Client: The target is the phenylacetic acid catabolic protein from Bradyrhizobium.

Target sequence: MMTITIPTGSLSEADQFLRDELYCIADAKVVLAGWYMLVLQNGRSISDFTSICAMMQGQYGHARAIYQHLARFGVTREEAEWTRGAKDIRSPKLLDRPPQSWSDFIATLFMAEQAISTQLSAYRTNAADRTLARLADKILKESRFHLSYSIGWIKALRKSPESTVDEDARRRLVEALDWWGDFEQSDILFSSGCRDTSESELRKRFLAAVSETFDASDVIVSSAKSWKRAIRRGGSPGIPEKLFEQIRFKNRELALP

Starting minibinder: DEDDREIVAVFIFIVYDPDGNPDLIIEITARADPDGEIYELTMRFYDADGDVEEYTRRYDNPD

Consultant: All structures and binding changes here are computational predictions, not experimental observations.

Client: How does the binder mutant L24E/M43D/E53M compare with the start?

Consultant: It underperforms in silico, so the start remains the incumbent. Glu24 loses the leucine's contact with target Phe249, and Met53 gives up a salt bridge to target Arg252. Met43 lies against target Met37, Gln41 and Leu254, whereas Asp43 only hydrogen-bonds to Gln41. Lost nonpolar contact and lost charge pairing may both contribute.

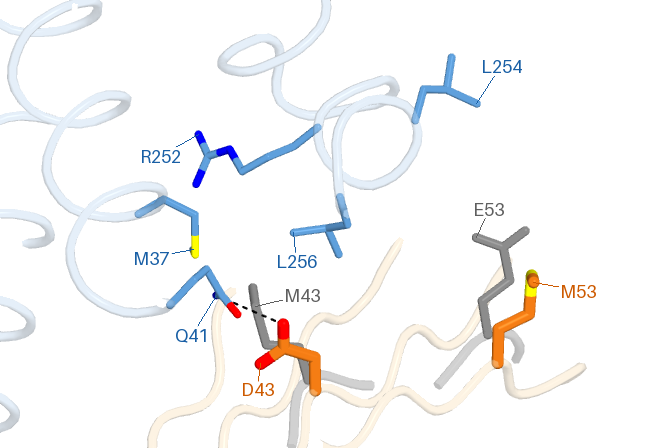
M43D and E53M near target Met37, Gln41 and Arg252, with old side chains gray, new ones orange and target residues blue. Each close-up shows one of several predicted models, with close polar atoms joined by dashes; the text goes by what most predictions agree on, which may be fewer bonds.

Client: What about I28P/M43K/R58V?

Consultant: The predicted effect is positive, and this mutant becomes the incumbent. On strand 3, Lys43 still lies along target Met37 and Gln41 and adds hydrogen bonds to the backbone of Arg252 and Leu254. Lysine plausibly suits this spot because its long hydrocarbon stem ends in a donor for carbonyl oxygens. Pro28, on strand 2, keeps target Leu40 and Phe49 but loses Met37, while position 58 has no lasting contact either way. No substitution can be credited alone.

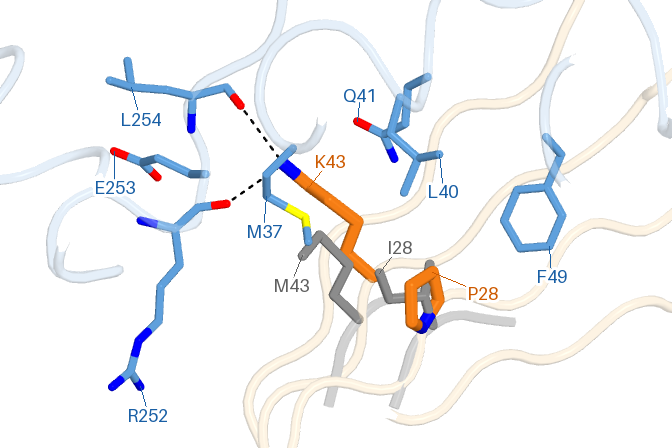
M43K and I28P with target Met37, Leu40, Gln41, Phe49, Arg252 and Leu254.

Client: How does P18K/F45Y/N61Q fare?

Consultant: The predicted effect is about neutral, and the incumbent stays. Lys18 meets target Glu78 and Trp82 as the loop proline does, and Tyr45 preserves the ring against target Arg252. Gln61 loses only a glancing contact with target Arg44. Some hydrogen bonds disappear elsewhere, with no evident net cost.

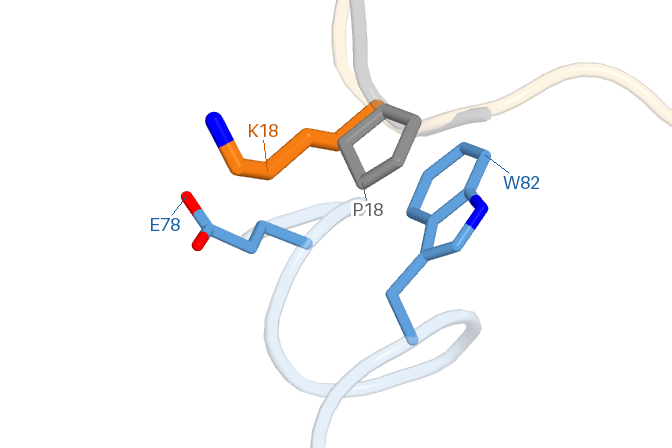
P18K beside target Glu78 and Trp82.

Client: And P18K/E37K/F45Y?

Consultant: It performs about level with the incumbent in silico and is not kept. Binder positions 18 and 45 again retain their partners. Reversing the charge at loop position 37 removes a marginal contact with target Arg44, which suggests that the glutamate forms no important charge pair.

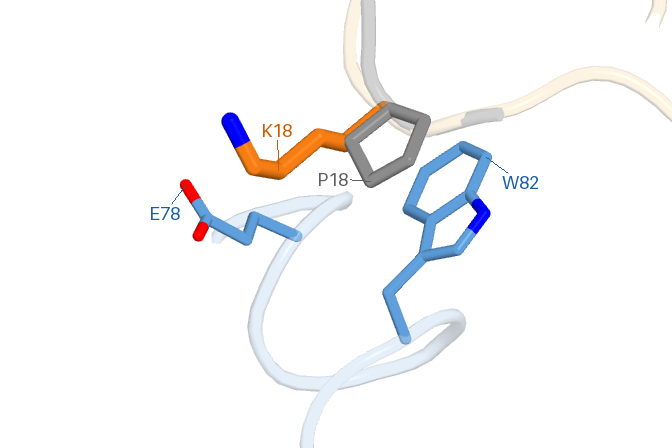
Target Glu78 and Trp82 around the P18K substitution.

Client: What does I38T/F45I do?

Consultant: The calculation strongly disfavors it. In the incumbent, Ile38 pairs its backbone with that of target Arg44 and rests against Ser45 and Ile46. The smaller, more polar Thr38 holds none of these, and binder Gly36 loses its backbone bond to target Ile46. Ile45 still reaches target Arg252. Disruption of the loop pairing is a likely cause, though the two substitutions are not separated.

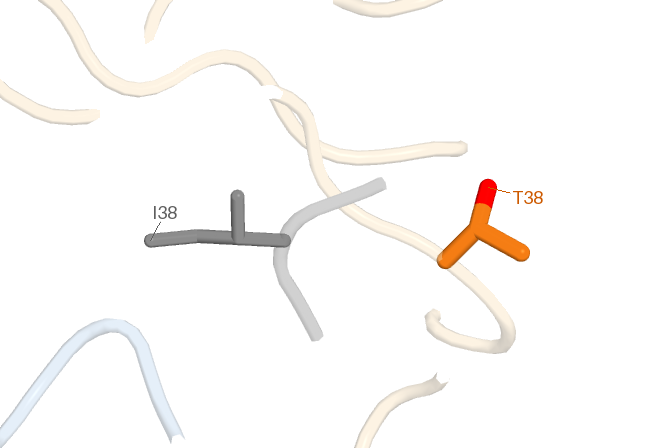
I38T, with the old binder superimposed on the new pose.

Client: What happens with V15A/I26L?

Consultant: The predicted effect is negative. Val15, on strand 1, touches target Phe249, and alanine appears too short to do so. Leu26 keeps target Phe249 and adds Met37, but binder Arg57 loses its bond to the backbone of target Leu256. The added contact may not make up for thinner nonpolar cover around Phe249.

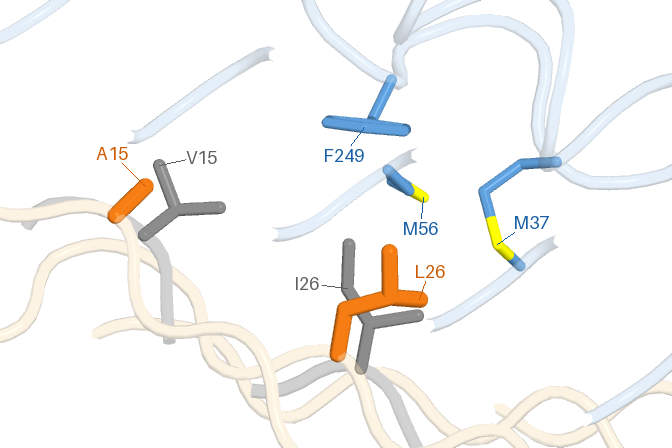
I26L and V15A with target Met37, Met56 and Phe249.

Client: How about P28W/T56Y?

Consultant: This mutant underperforms in silico. Trp28 adds target Met37 to the proline's partners, Leu40 and Phe49. However, binder Phe11 and Phe13 change partners, with Phe11 leaving target Thr50 and Phe13 leaving Cys53 and Met56, so the bulky indole may crowd its neighbors. Position 56 merely trades a faint contact with target Gln41 for one with Leu254.

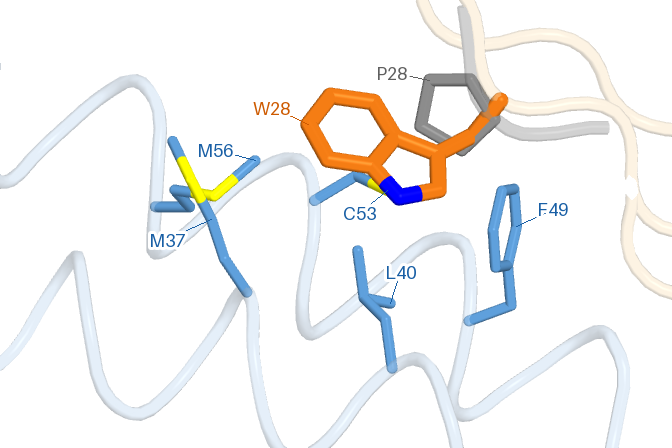
P28W among target Met37, Leu40, Phe49, Cys53 and Met56.

Client: What is the prediction for F45G/Y55I/R57E?

Consultant: Strongly negative, and the binder shifts on the target. The rings of Phe45 and Tyr55 both lie against target Arg252, and neither Gly45 nor Ile55 keeps a stable contact. Glu57 still touches target Gln41 but cannot donate the arginine's hydrogen bonds to the backbone of Gln41 and Leu256. Binder Val15 and Leu24 also leave target Phe249, so this whole side seems to loosen.

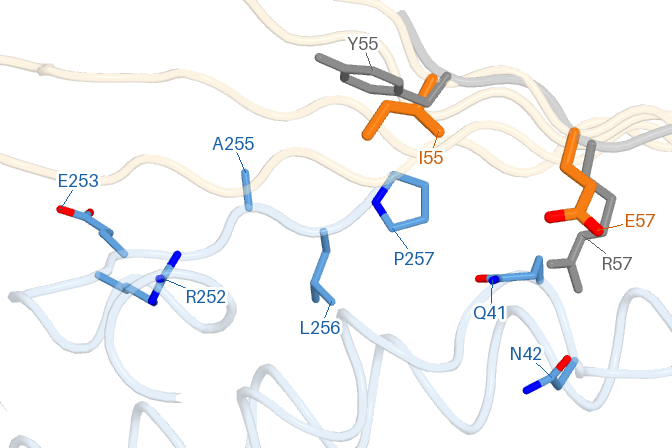
R57E and Y55I near target Gln41, Arg252, Glu253 and Leu256.

Client: And L24E/T29D/I38V?

Consultant: It is heavily disfavored by the calculation, which finds no reliable placement for the binder, so I can only reason from the old contacts. Glu24 puts a charge where leucine meets target Phe249 and Arg252, and Asp29 puts another near target Phe49. Val38 shortens the side chain that rests on target Ser45 and Ile46. Any of these could contribute.

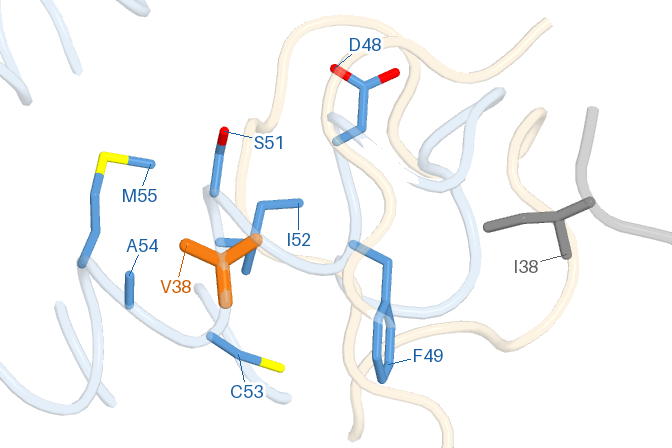
I38V overlaid on the earlier design's pose, with target Asp48, Phe49 and Ile52 among the residues drawn.

Client: Where does L24N/I26N/R57K land?

Consultant: It underperforms by a wide margin in silico, and its pose is too uncertain to read. Leu24 and Ile26 form a nonpolar patch on strand 2 against target Phe249, which polar asparagines would probably serve poorly. Lys57 keeps the positive charge but may not reproduce the arginine's bonds to the target backbone.

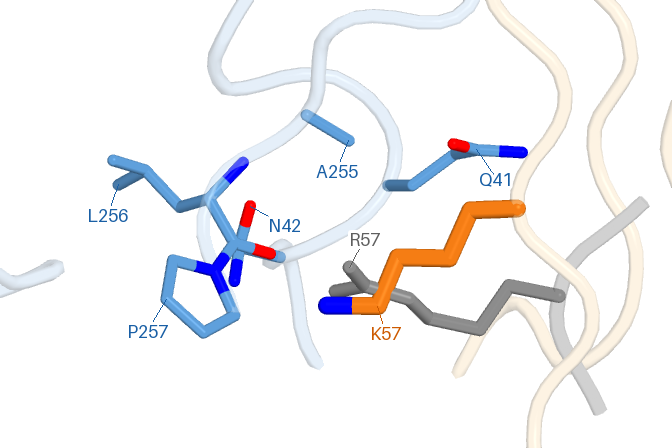
R57K placed on the earlier design's pose, near target Gln41, Asn42 and Leu256.

Client: What comes of L41Q/E53Q/Y55R?

Consultant: The calculation disfavors it. Gln41 of the binder exchanges packing against target Leu40 for a bond to its backbone. Gln53 reduces the salt bridge with target Arg252 to a hydrogen bond. Arg55 bonds to the backbone of that arginine and touches target Leu254, but loses the tyrosine's packing on Arg252 and Glu253. The new polar bonds apparently fail to repay what they replace.

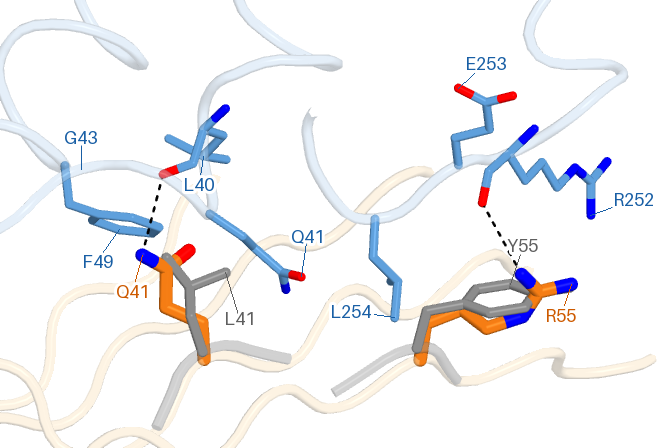
L41Q and Y55R with target Leu40, Phe49, Arg252 and Leu254.

Client: How does P18W/R57Q compare?

Consultant: Its predicted effect is negative. Trp18 finds only the proline's partners, target Glu78 and Trp82, despite its size. The shorter, neutral Gln57 stays against target Gln41 but loses the bonds to the backbone of Gln41 and Leu256. That fits a role for arginine's reach and multiple donors on strand 4, although a cost from Trp18 cannot be excluded.

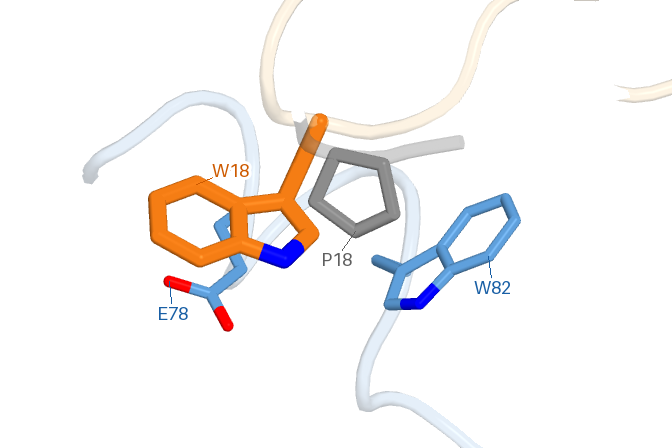
P18W beside target Glu78 and Trp82.

Client: What about V15F/F45Y?

Consultant: It outperforms the incumbent in silico and takes its place. Phe15 keeps the valine's contact with target Phe249 and also reaches Tyr60, bridging two aromatic residues. Tyr45 stays on target Arg252, while binder Lys43 now bonds to the backbone of target Met37 and releases Arg252. Since F45Y also appears in two neutral mutants, the larger ring at 15 is the likelier cause, but it is not tested alone.

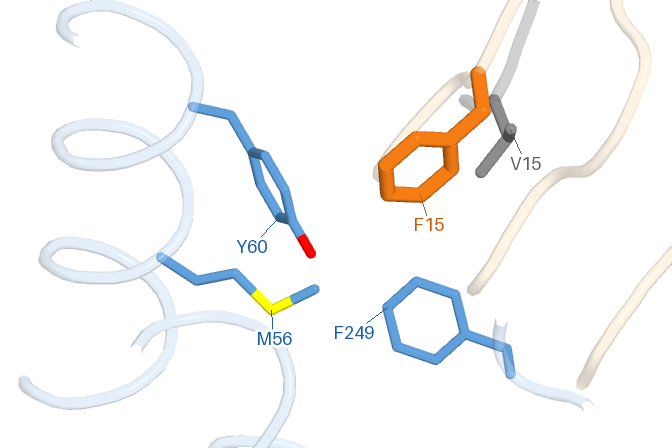
V15F with target Met56, Tyr60 and Phe249.

Client: What does V10I/P28K/R57Q give?

Consultant: A large negative predicted effect, with no trustworthy model of the complex. Lys28 would bring a charge against nonpolar target Leu40 and Phe49, where shedding water should be costly. Gln57 may again forfeit the bond to the backbone of target Gln41. Val10 only grazes target Phe49, so its contacts say little about the isoleucine.

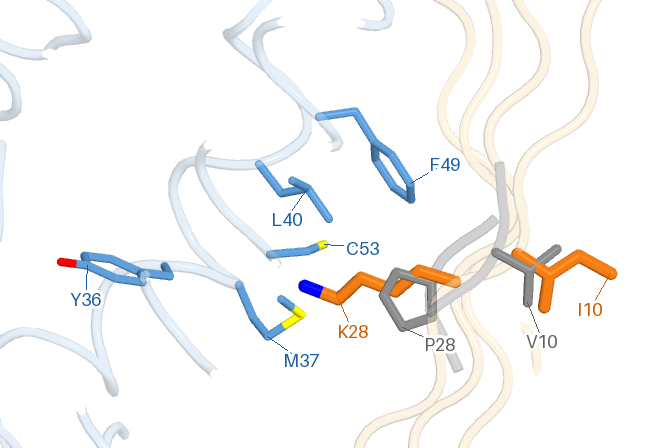
P28K and V10I overlaid on the earlier design's pose, near target Met37, Leu40 and Phe49.

Client: And F13I/G36I?

Consultant: This pair is strongly disfavored by the calculation. Phe13 spans Cys53, Met56 and Gln57 on a target helix, whereas Ile13 reaches only Met56. Ile36 loses the glycine's backbone bond to target Ile46, perhaps because a branched residue cannot adopt the same loop shape. Binder Ala9 also leaves target Ile46, and binder Phe11 leaves target Phe49.

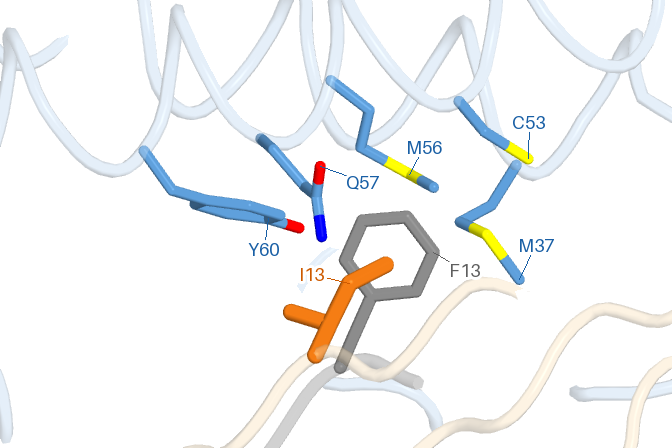
F13I among target Met37, Cys53, Met56, Gln57 and Tyr60.

Client: How does I26V/I38P do?

Consultant: It underperforms in silico. Pro38 loses the backbone bond to target Arg44 and the packing along Arg44, Ser45 and Ile46. Proline has no amide hydrogen and restricts the backbone, though threonine's similar losses suggest that the isoleucine side chain matters too. The shorter Val26 touches target Met37 instead of Phe249, which may add to the cost.

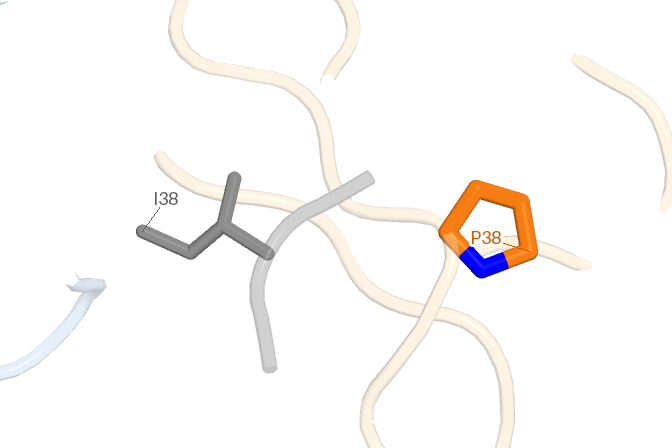
I38P, with the old binder aligned to the new pose.

Client: What is the effect of T29I/P62L?

Consultant: The calculation is essentially indifferent, so the incumbent stays. Ile29 only brushes target Phe49, as the threonine does, and loop position 62 has no lasting target contact with either residue. Extra packing elsewhere, including binder Pro28 against target Met37 and Cys53, brings no clear predicted gain.

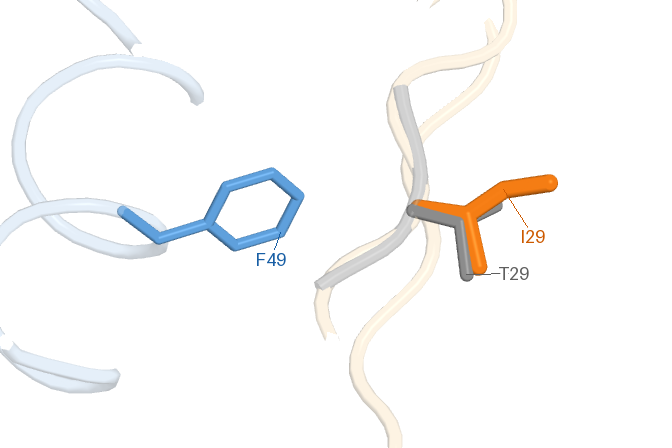
T29I beside target Phe49.

Client: Which design is best overall?

Consultant: The one carrying V15F/I28P/M43K/F45Y/R58V, which outperforms the start in silico and has a confidently predicted interface.

Its sequence: DEDDREIVAVFIFIFYDPDGNPDLIIEPTARADPDGEIYELTKRYYDADGDVEEYTRVYDNPD

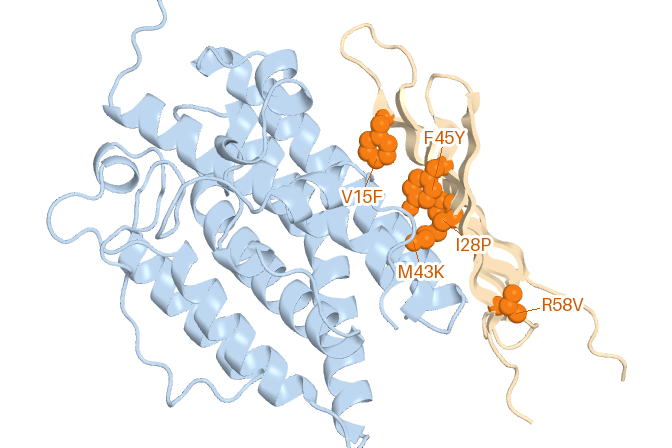
The whole final complex, with the target pale blue, the binder pale orange and side chains that differ from the start as orange spheres.

Client: What does this target want from a binder?

Consultant: The predictions favor a sheet with a nonpolar face and hydrogen bonds around it. Aromatic rings at binder positions 11 and 13 cover the target helix from Phe49 to Gln57, and another at 15 links target Tyr60 and Phe249. Binder Leu24 and Ile26 complete the patch on Phe249, while a compact Pro28 and a nonpolar Leu41 meet target Leu40 and Phe49.

At one edge, they favor binder Gly36 and Ile38, whose backbones pair with the target loop from Arg44 to Ile46. Long donors, Lys43 and Arg57, reach the target backbone at Met37 and Gln41. Target Arg252 is best served by aromatic residues at binder positions 45 and 55, with salt bridges from Asp47 and Glu53. Binder positions 18, 29, 37, 58, 61 and 62 tolerate at least some change.

The calculation disfavors mutants that put polar residues at 24 or 26, charge or great bulk at 28, or smaller side chains at 13 or 15. It also disfavors those that replace Gly36, Ile38 or Arg57, or strip the rings and negative charge from around target Arg252. Because every mutant combines substitutions, these preferences at individual positions remain inferences.